# Mutating a minibinder against 8-oxo-dGTP diphosphatase

The target is 8-oxo-dGTP diphosphatase from Tepidimonas taiwanensis.

Target sequence: MSGSAIGRRRPLHEGMRSPTEVLTVDPASDVLIVHPEQPRVGDRRLIDVAVGIVWDGQGRFLLTTRPPGKAYAGYWEFPGGKLEAGETVAQALTRELHEEIGIDVHAVQPWREWVVDYPHARVRLHVGCVWDWSGALHMREGQQSAWQHLPVNVSPVLPGTVPILEALGHARDMRAFPMTRPPTQG

Starting minibinder: GLTQAEAIMKIAIAVNNPKAKAEFEKMAEELEKVDPKMAARFRRYMFTEEGRKELQEELEKQV

The two are predicted to dock like this:
Amino acid sequence: MSGSAIGRRRPLHEGMRSPTEVLTVDPASDVLIVHPEQPRVGDRRLIDVAVGIVWDGQGRFLLTTRPPGKAYAGYWEFPGGKLEAGETVAQALTRELHEEIGIDVHAVQPWREWVVDYPHARVRLHVGCVWDWSGALHMREGQQSAWQHLPVNVSPVLPGTVPILEALGHARDMRAFPMTRPPTQG
Amino acid sequence: GLTQAEAIMKIAIAVNNPKAKAEFEKMAEELEKVDPKMAARFRRYMFTEEGRKELQEELEKQV
């Protein structure tokens, strides 16, 4: 779209972004419902997904786009992927971050989880923090990447990412984990 | 024109609509003229238990 024809350009937002998708909290269960107006399909089994807040050591965290060919392709998210049978969250993040972005994860600090209900799937997001890693970023799946401060300046943001960003904002206001590096485990 | 993710979602909506059977047949006939491999896949998804399992696997790949 150009600015001279219909004017339907998607603006870049400077603050915590309004999602382009509808989010509703179901008060009976605290599930985040994405597009409640759309039919729910499939057997609705809960799929465990691990996502990593990867810190650069300078106050920034990494967001990447969802790769081509998937639902929400091009939306910004925390990198990660589905748990395989028998994996812990740390194991899944170590494998996924190596495969997707080329880094070697040395430790994962668990933080929080949410359930997000999309029209095509129910997802339990396990959020882990990754302060200790090595290597260089290599985007191996055709994604874009960006180091971000709050408020983020990328768009559009995946609906399941919004509550993570909101919780990070609260943690920053409180000067609390995961915005601060945890002490070395002794 | 549709992405694979969009096509899988549209098929899944049609499969889950019990009123869609007659409209499915019309849709499959038209699709066969353009993309017979996809039409065969859509018929498998609609009418066989194995096809329904395959459809569920495709939905989960979109996660």

Nothing here has been assayed: every structure and every effect on binding is a model's prediction.

## Helix 1 and the binder's framework

The first design carries A12G and is predicted to bind about as well as the starting sequence, which remains the template, the best design so far and the base for new mutations. In binder helix 1, A12 rests against target V41, while glycine only grazes it. That small hydrophobic contact seems to contribute little.

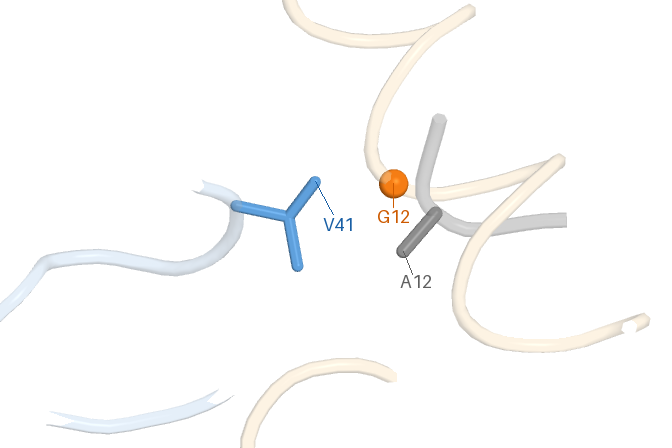
A12G beside target V41, with the old side chain gray, the new one orange and target residues blue. In every panel, a dashed line is a polar contact in that particular model; some don't hold up in repeat predictions, and the text doesn't count them.

A28V, in helix 2, is predicted to improve binding and gives a new template. Neither side chain keeps a lasting contact with the target, so contacts do not explain the gain. The larger valine may help the binder's own helices fit together.

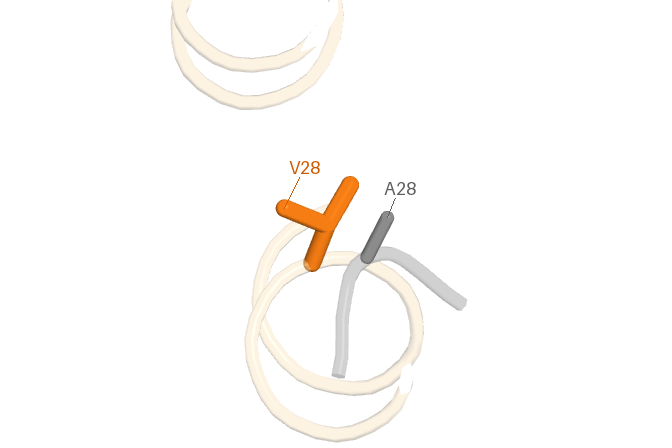
A28V, with the old binder laid onto the new pose and no target residue close enough to draw.

## Helices 3 and 4 and the target loop around A71

Q62M, in helix 4, makes a better predicted binder and is kept. Binder Q62 hydrogen-bonds to the backbone of target A71 and, through its own backbone, to target R66. Methionine retains the R66 bond, pairs backbone to backbone with A71, and packs against target A71 and H120. A flexible nonpolar side chain appears to suit the space between these loops, adding packing while the main chain supplies the polar bonds.

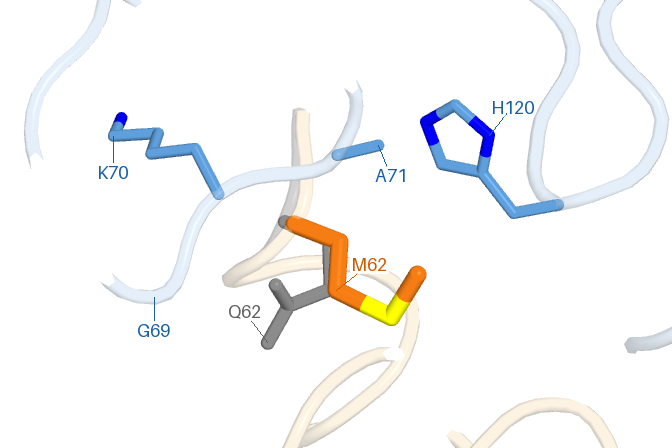
Q62M among target G69, K70, A71 and H120.

With M38S, in helix 3, predicted binding is essentially unchanged, and the template stays. Neither residue engages the target steadily in this pose, so shortening the side chain costs no contact.

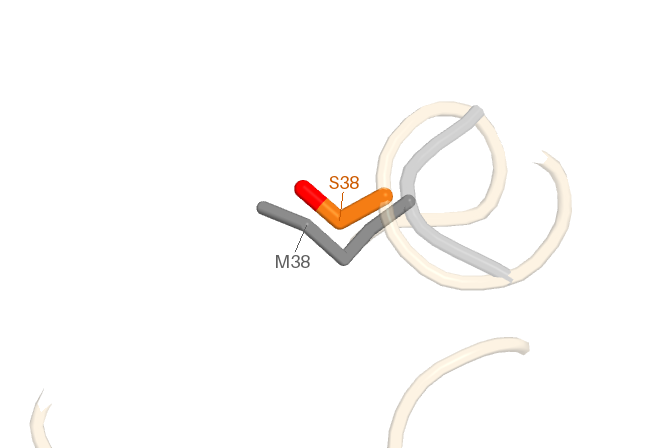
M38S, with no target residue near enough to be shown.

Combining L59P and K61R in helix 4 is predicted to impair binding severely, and both are dropped. In the template, L59 lies against target V41 and K61 only brushes target K70 and K82. The mutant cannot be placed reliably on the target. Proline, which lacks a backbone NH and disrupts helices, is the likelier cause, though the mutations are not separated.

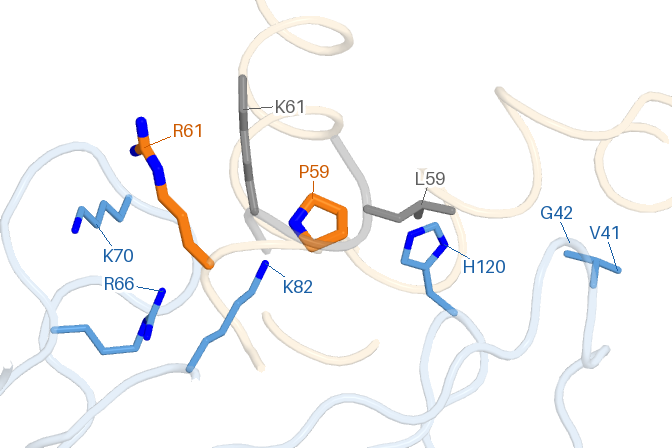
L59P and K61R near target V41, R66, K70, K82 and H120.

## Helix 1 and the target loops it faces

The design with A5T, A12Q and L59Y is a far poorer predicted binder and is discarded. Binder A5 has no lasting target contact, while A12 and L59 both sit against target V41. Larger, more polar side chains may crowd that valine, but the mutant's position is too uncertain to show new contacts.

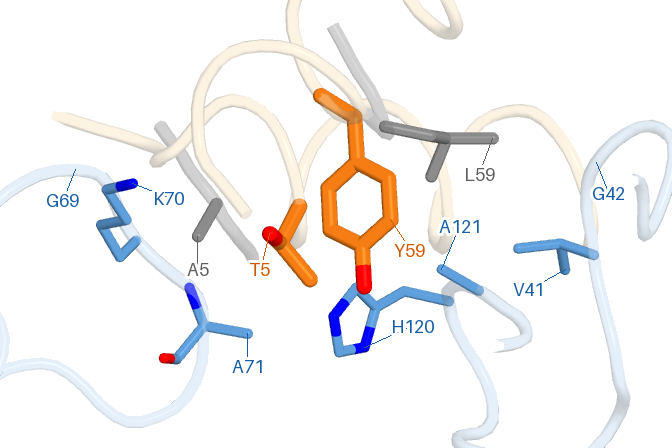
L59Y and A5T laid onto the earlier pose, near target V41, K70, A71 and H120.

Together, A5Q, N16Q and R44K are predicted to improve binding, and all enter the template. None of the old residues holds the target steadily. Now binder Q5 hydrogen-bonds to the backbone of target G69 and K70, and Q16 to that of R40 and G42 while packing on V41. Binder K44, in helix 3, remains out of contact. Glutamine's reach and amide group suit exposed loop backbone, although no single mutation can take the credit.

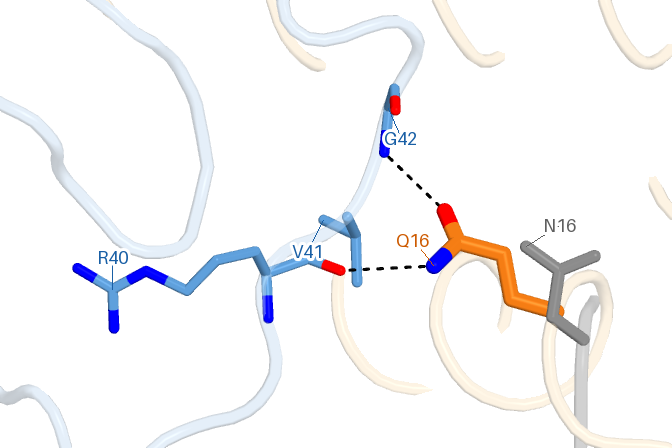
N16Q beside target R40, V41 and G42.

Next come Q5A, a reversion, and M46P, in a binder loop; the pair yields a better predicted binder and the new template. Position 5 trades its hydrogen bonds for packing against target Y72 and Y75, while position 46 has no steady contact before or after.

The binder also shifts. Its Q4 now bonds to the backbone of target K70 and Y72, and I8 meets target A71, while M9 and A12 leave target V41 and I13 leaves target P39. Alanine may let helix 1 approach the tyrosines, and proline may stiffen the loop. Later designs start from this new pose.

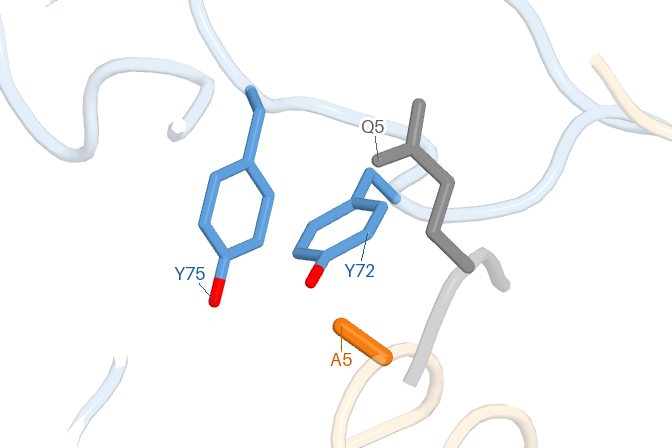
Q5A against target Y72 and Y75, with the old binder laid onto the new pose.

## Helix 4 and the framework behind it

The triple mutation Q56M, L59M and E60Q is predicted to impair binding greatly and is not kept. In the template, Q56 packs on target R44 and bonds to the backbone of target H120, against which L59 rests. Binder E60 forms a salt bridge with target R45, packs on I47 and bonds through its backbone to K82. No dependable placement emerges for the mutant. Methionine cannot make glutamine's side-chain hydrogen bond, and glutamine lacks glutamate's charge, so lost polar anchors are a plausible cause.

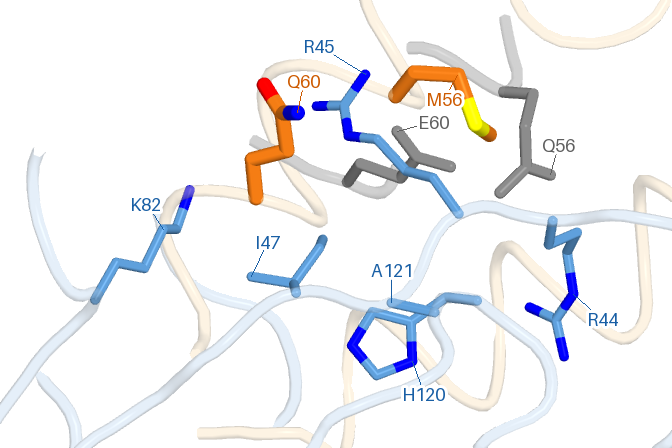
E60Q and Q56M laid onto the earlier pose, near target R44, R45, I47, K82 and H120.

Reverting two positions with V28A and P46M gives a much poorer predicted binder, so V28 and P46 stay. Neither position holds the target in either form, yet the pose moves: binder Q4 loses its bonds to target K70 and Y72, and A5 leaves Y72. One or both template residues probably help position helix 1 indirectly.

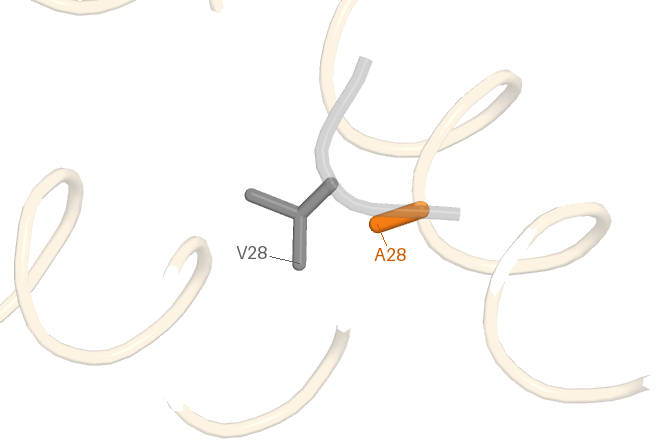
V28A, with the old binder laid onto the new pose and no target residue within drawing distance.

K61E is predicted to impair binding sharply and is set aside. The lysine only skims target K70 and K82, whereas glutamate makes a salt bridge with K82. Elsewhere, binder Q16 gains contact with target V41, but I13 loses target P27 and M38 loses target K70. The new charge pair may pull the binder out of place; an exposed salt bridge need not repay lost packing.

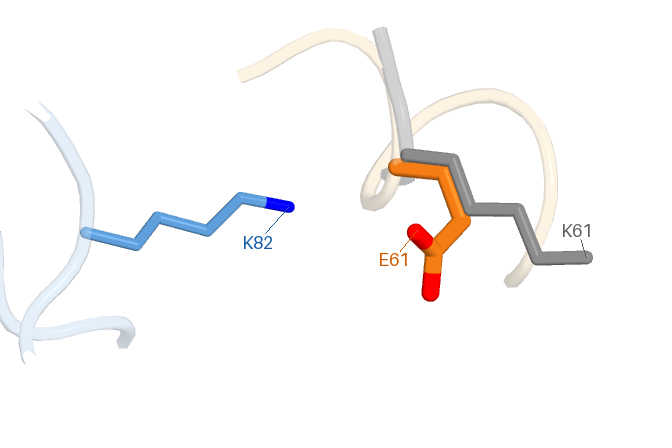
K61E next to target K82.

The design carrying K21E and M38S is a better predicted binder and becomes the template. Position 21, in helix 2, has no steady target contact either way. In the shifted pose, M38 lies against target G69 and K70, while serine just grazes G69. Contacts offer no clear explanation. Less bulk may ease the fit, or added negative charge may suit this basic surface, but the earlier neutral M38S result came from another pose and cannot settle the question.

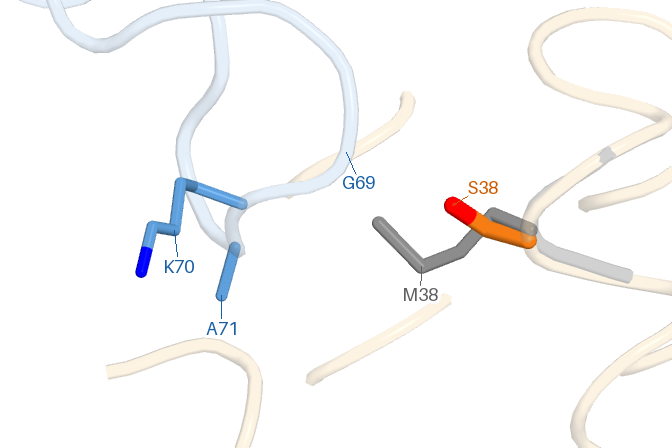
M38S near target G69, K70 and A71.

## The binder's C-terminus and the target loop around H120

Returning to glutamine with M62Q makes a far poorer predicted binder, so methionine is retained. Glutamine keeps the bond to target R66 and still packs on and bonds to A71, but loses the backbone pairing with A71 and the packing on K70. Binder V63 gains target V123, while binder R41, L59 and E60 lose contacts with target G69, H120 and K82, respectively. Methionine thus seems to help seat the binder beyond its own site.

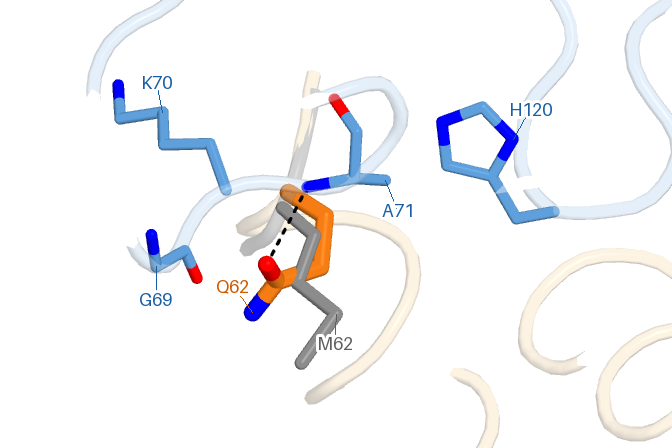
M62Q among target G69, K70, A71 and H120.

At the last residue, V63E is predicted to impair binding heavily and is not adopted. Valine bonds through its backbone to target K70 and packs on K82. Glutamate keeps these and adds a salt bridge with target R66, a hydrogen bond to H120 and packing on V123; binder E60 also gains target A121. However, binder Q4 loses its bonds to target Y72 and A73, and M9 leaves H120. Gains at the terminus appear to come at helix 1's expense.

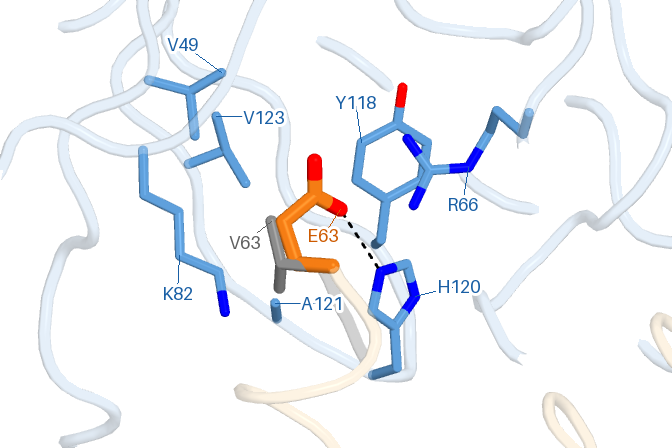
V63E surrounded by target R66, K82, H120 and V123.

Pairing M9D with L59N produces a poorer predicted binder, leaving the template unchanged. Binder M9 packs on target Y72, P119 and H120. Aspartate loses H120, gains P27 and hydrogen-bonds to Y72, while N59 touches H120 as leucine does. Burying small polar groups against these rings probably costs more in lost hydration than the new bond returns.

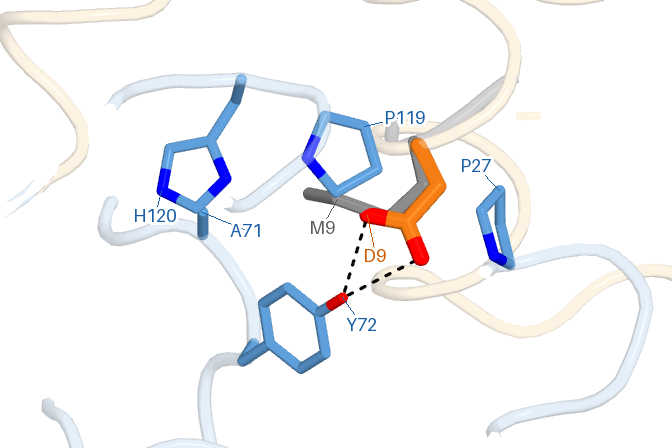
M9D near target P27, Y72, P119 and H120.

On its own, L59Y is predicted to impair binding markedly, and leucine stays. Both side chains lie against target H120. With tyrosine, the backbone of binder K61 gains a bond to target K70, but in helix 1, Q4 loses target A73, A5 loses Y75 and M9 loses Y72. The bulky ring may wedge the binder away from these partners.

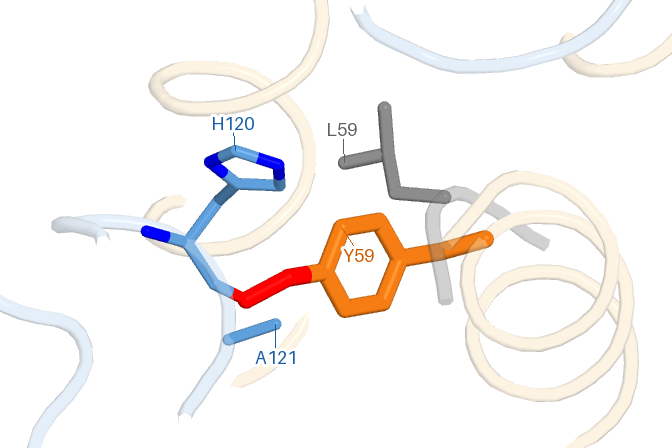
L59Y beside target H120 and A121.

M9F with M62F gives a much poorer predicted binder, and neither is kept. Each phenylalanine preserves its methionine's contacts, with F9 adding target P27 and F62 adding target G69. Binder V63 also reaches target V123, yet Q4 loses target A73 and A5 loses Y75. One or both rigid rings may fit less well than flexible methionine, again unsettling helix 1.

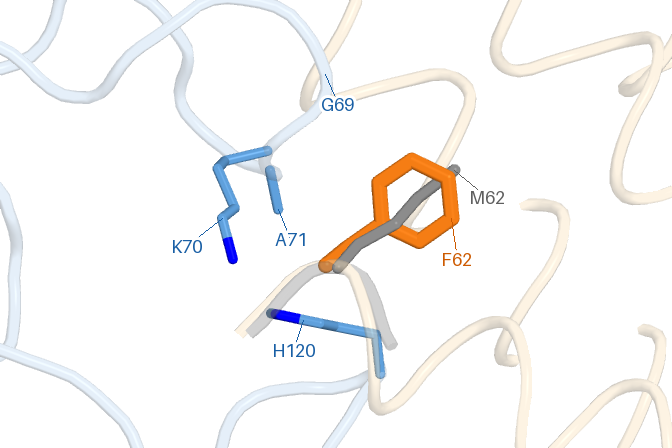
M62F among target G69, K70, A71 and H120.

## What the target wants from a binder

The best design is the template formed by adding K21E and M38S, which also carries N16Q, A28V, R44K, M46P and Q62M. It is a far better predicted binder than the start, with a confidently modelled interface.

Final sequence: GLTQAEAIMKIAIAVQNPKAEAEFEKMVEELEKVDPKSAARFRKYPFTEEGRKELQEELEKMV

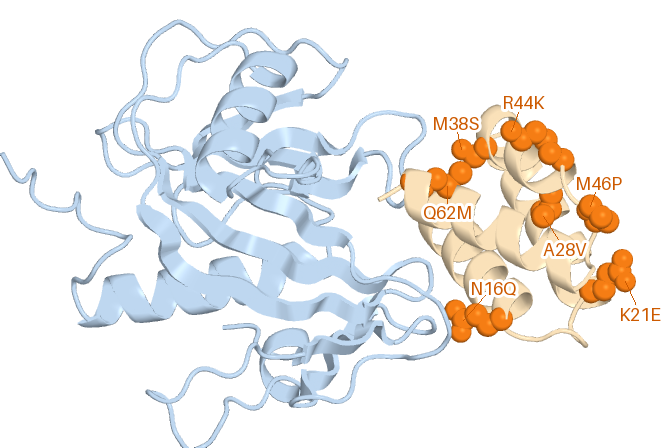
The final complex, with the target pale blue, the binder pale orange and side chains that differ from the start as orange spheres.

On binder helix 1, the predictions favor a polar Q4 to bond with the backbone of target K70, Y72 and A73, and a small A5 against target Y72 and Y75. Nonpolar I8, M9, A12 and I13 cover target A71, Y72, P119, H120 and P27. Binder Q16 and, from helix 3, R41 add bonds to the backbone of target P119 and G69, respectively.

At the binder's other end, they favor a hydrogen-bonding Q56 and an aliphatic L59 at target H120, an acidic E60 facing target R45, a flexible M62 against target K70 and A71, and a compact V63 on target K82. Away from the interface, binder V28 and P46 are worth keeping.

The predictions disfavor tyrosine at binder position 59, glutamine at 62 and glutamate at 61 or 63. Evidence from combined mutations also cautions against proline in helix 4 and against making the nonpolar side chains at 9, 59 and 62 polar or aromatic. Above all, they favor keeping helices 1 and 4 seated together over gaining a local contact that displaces either.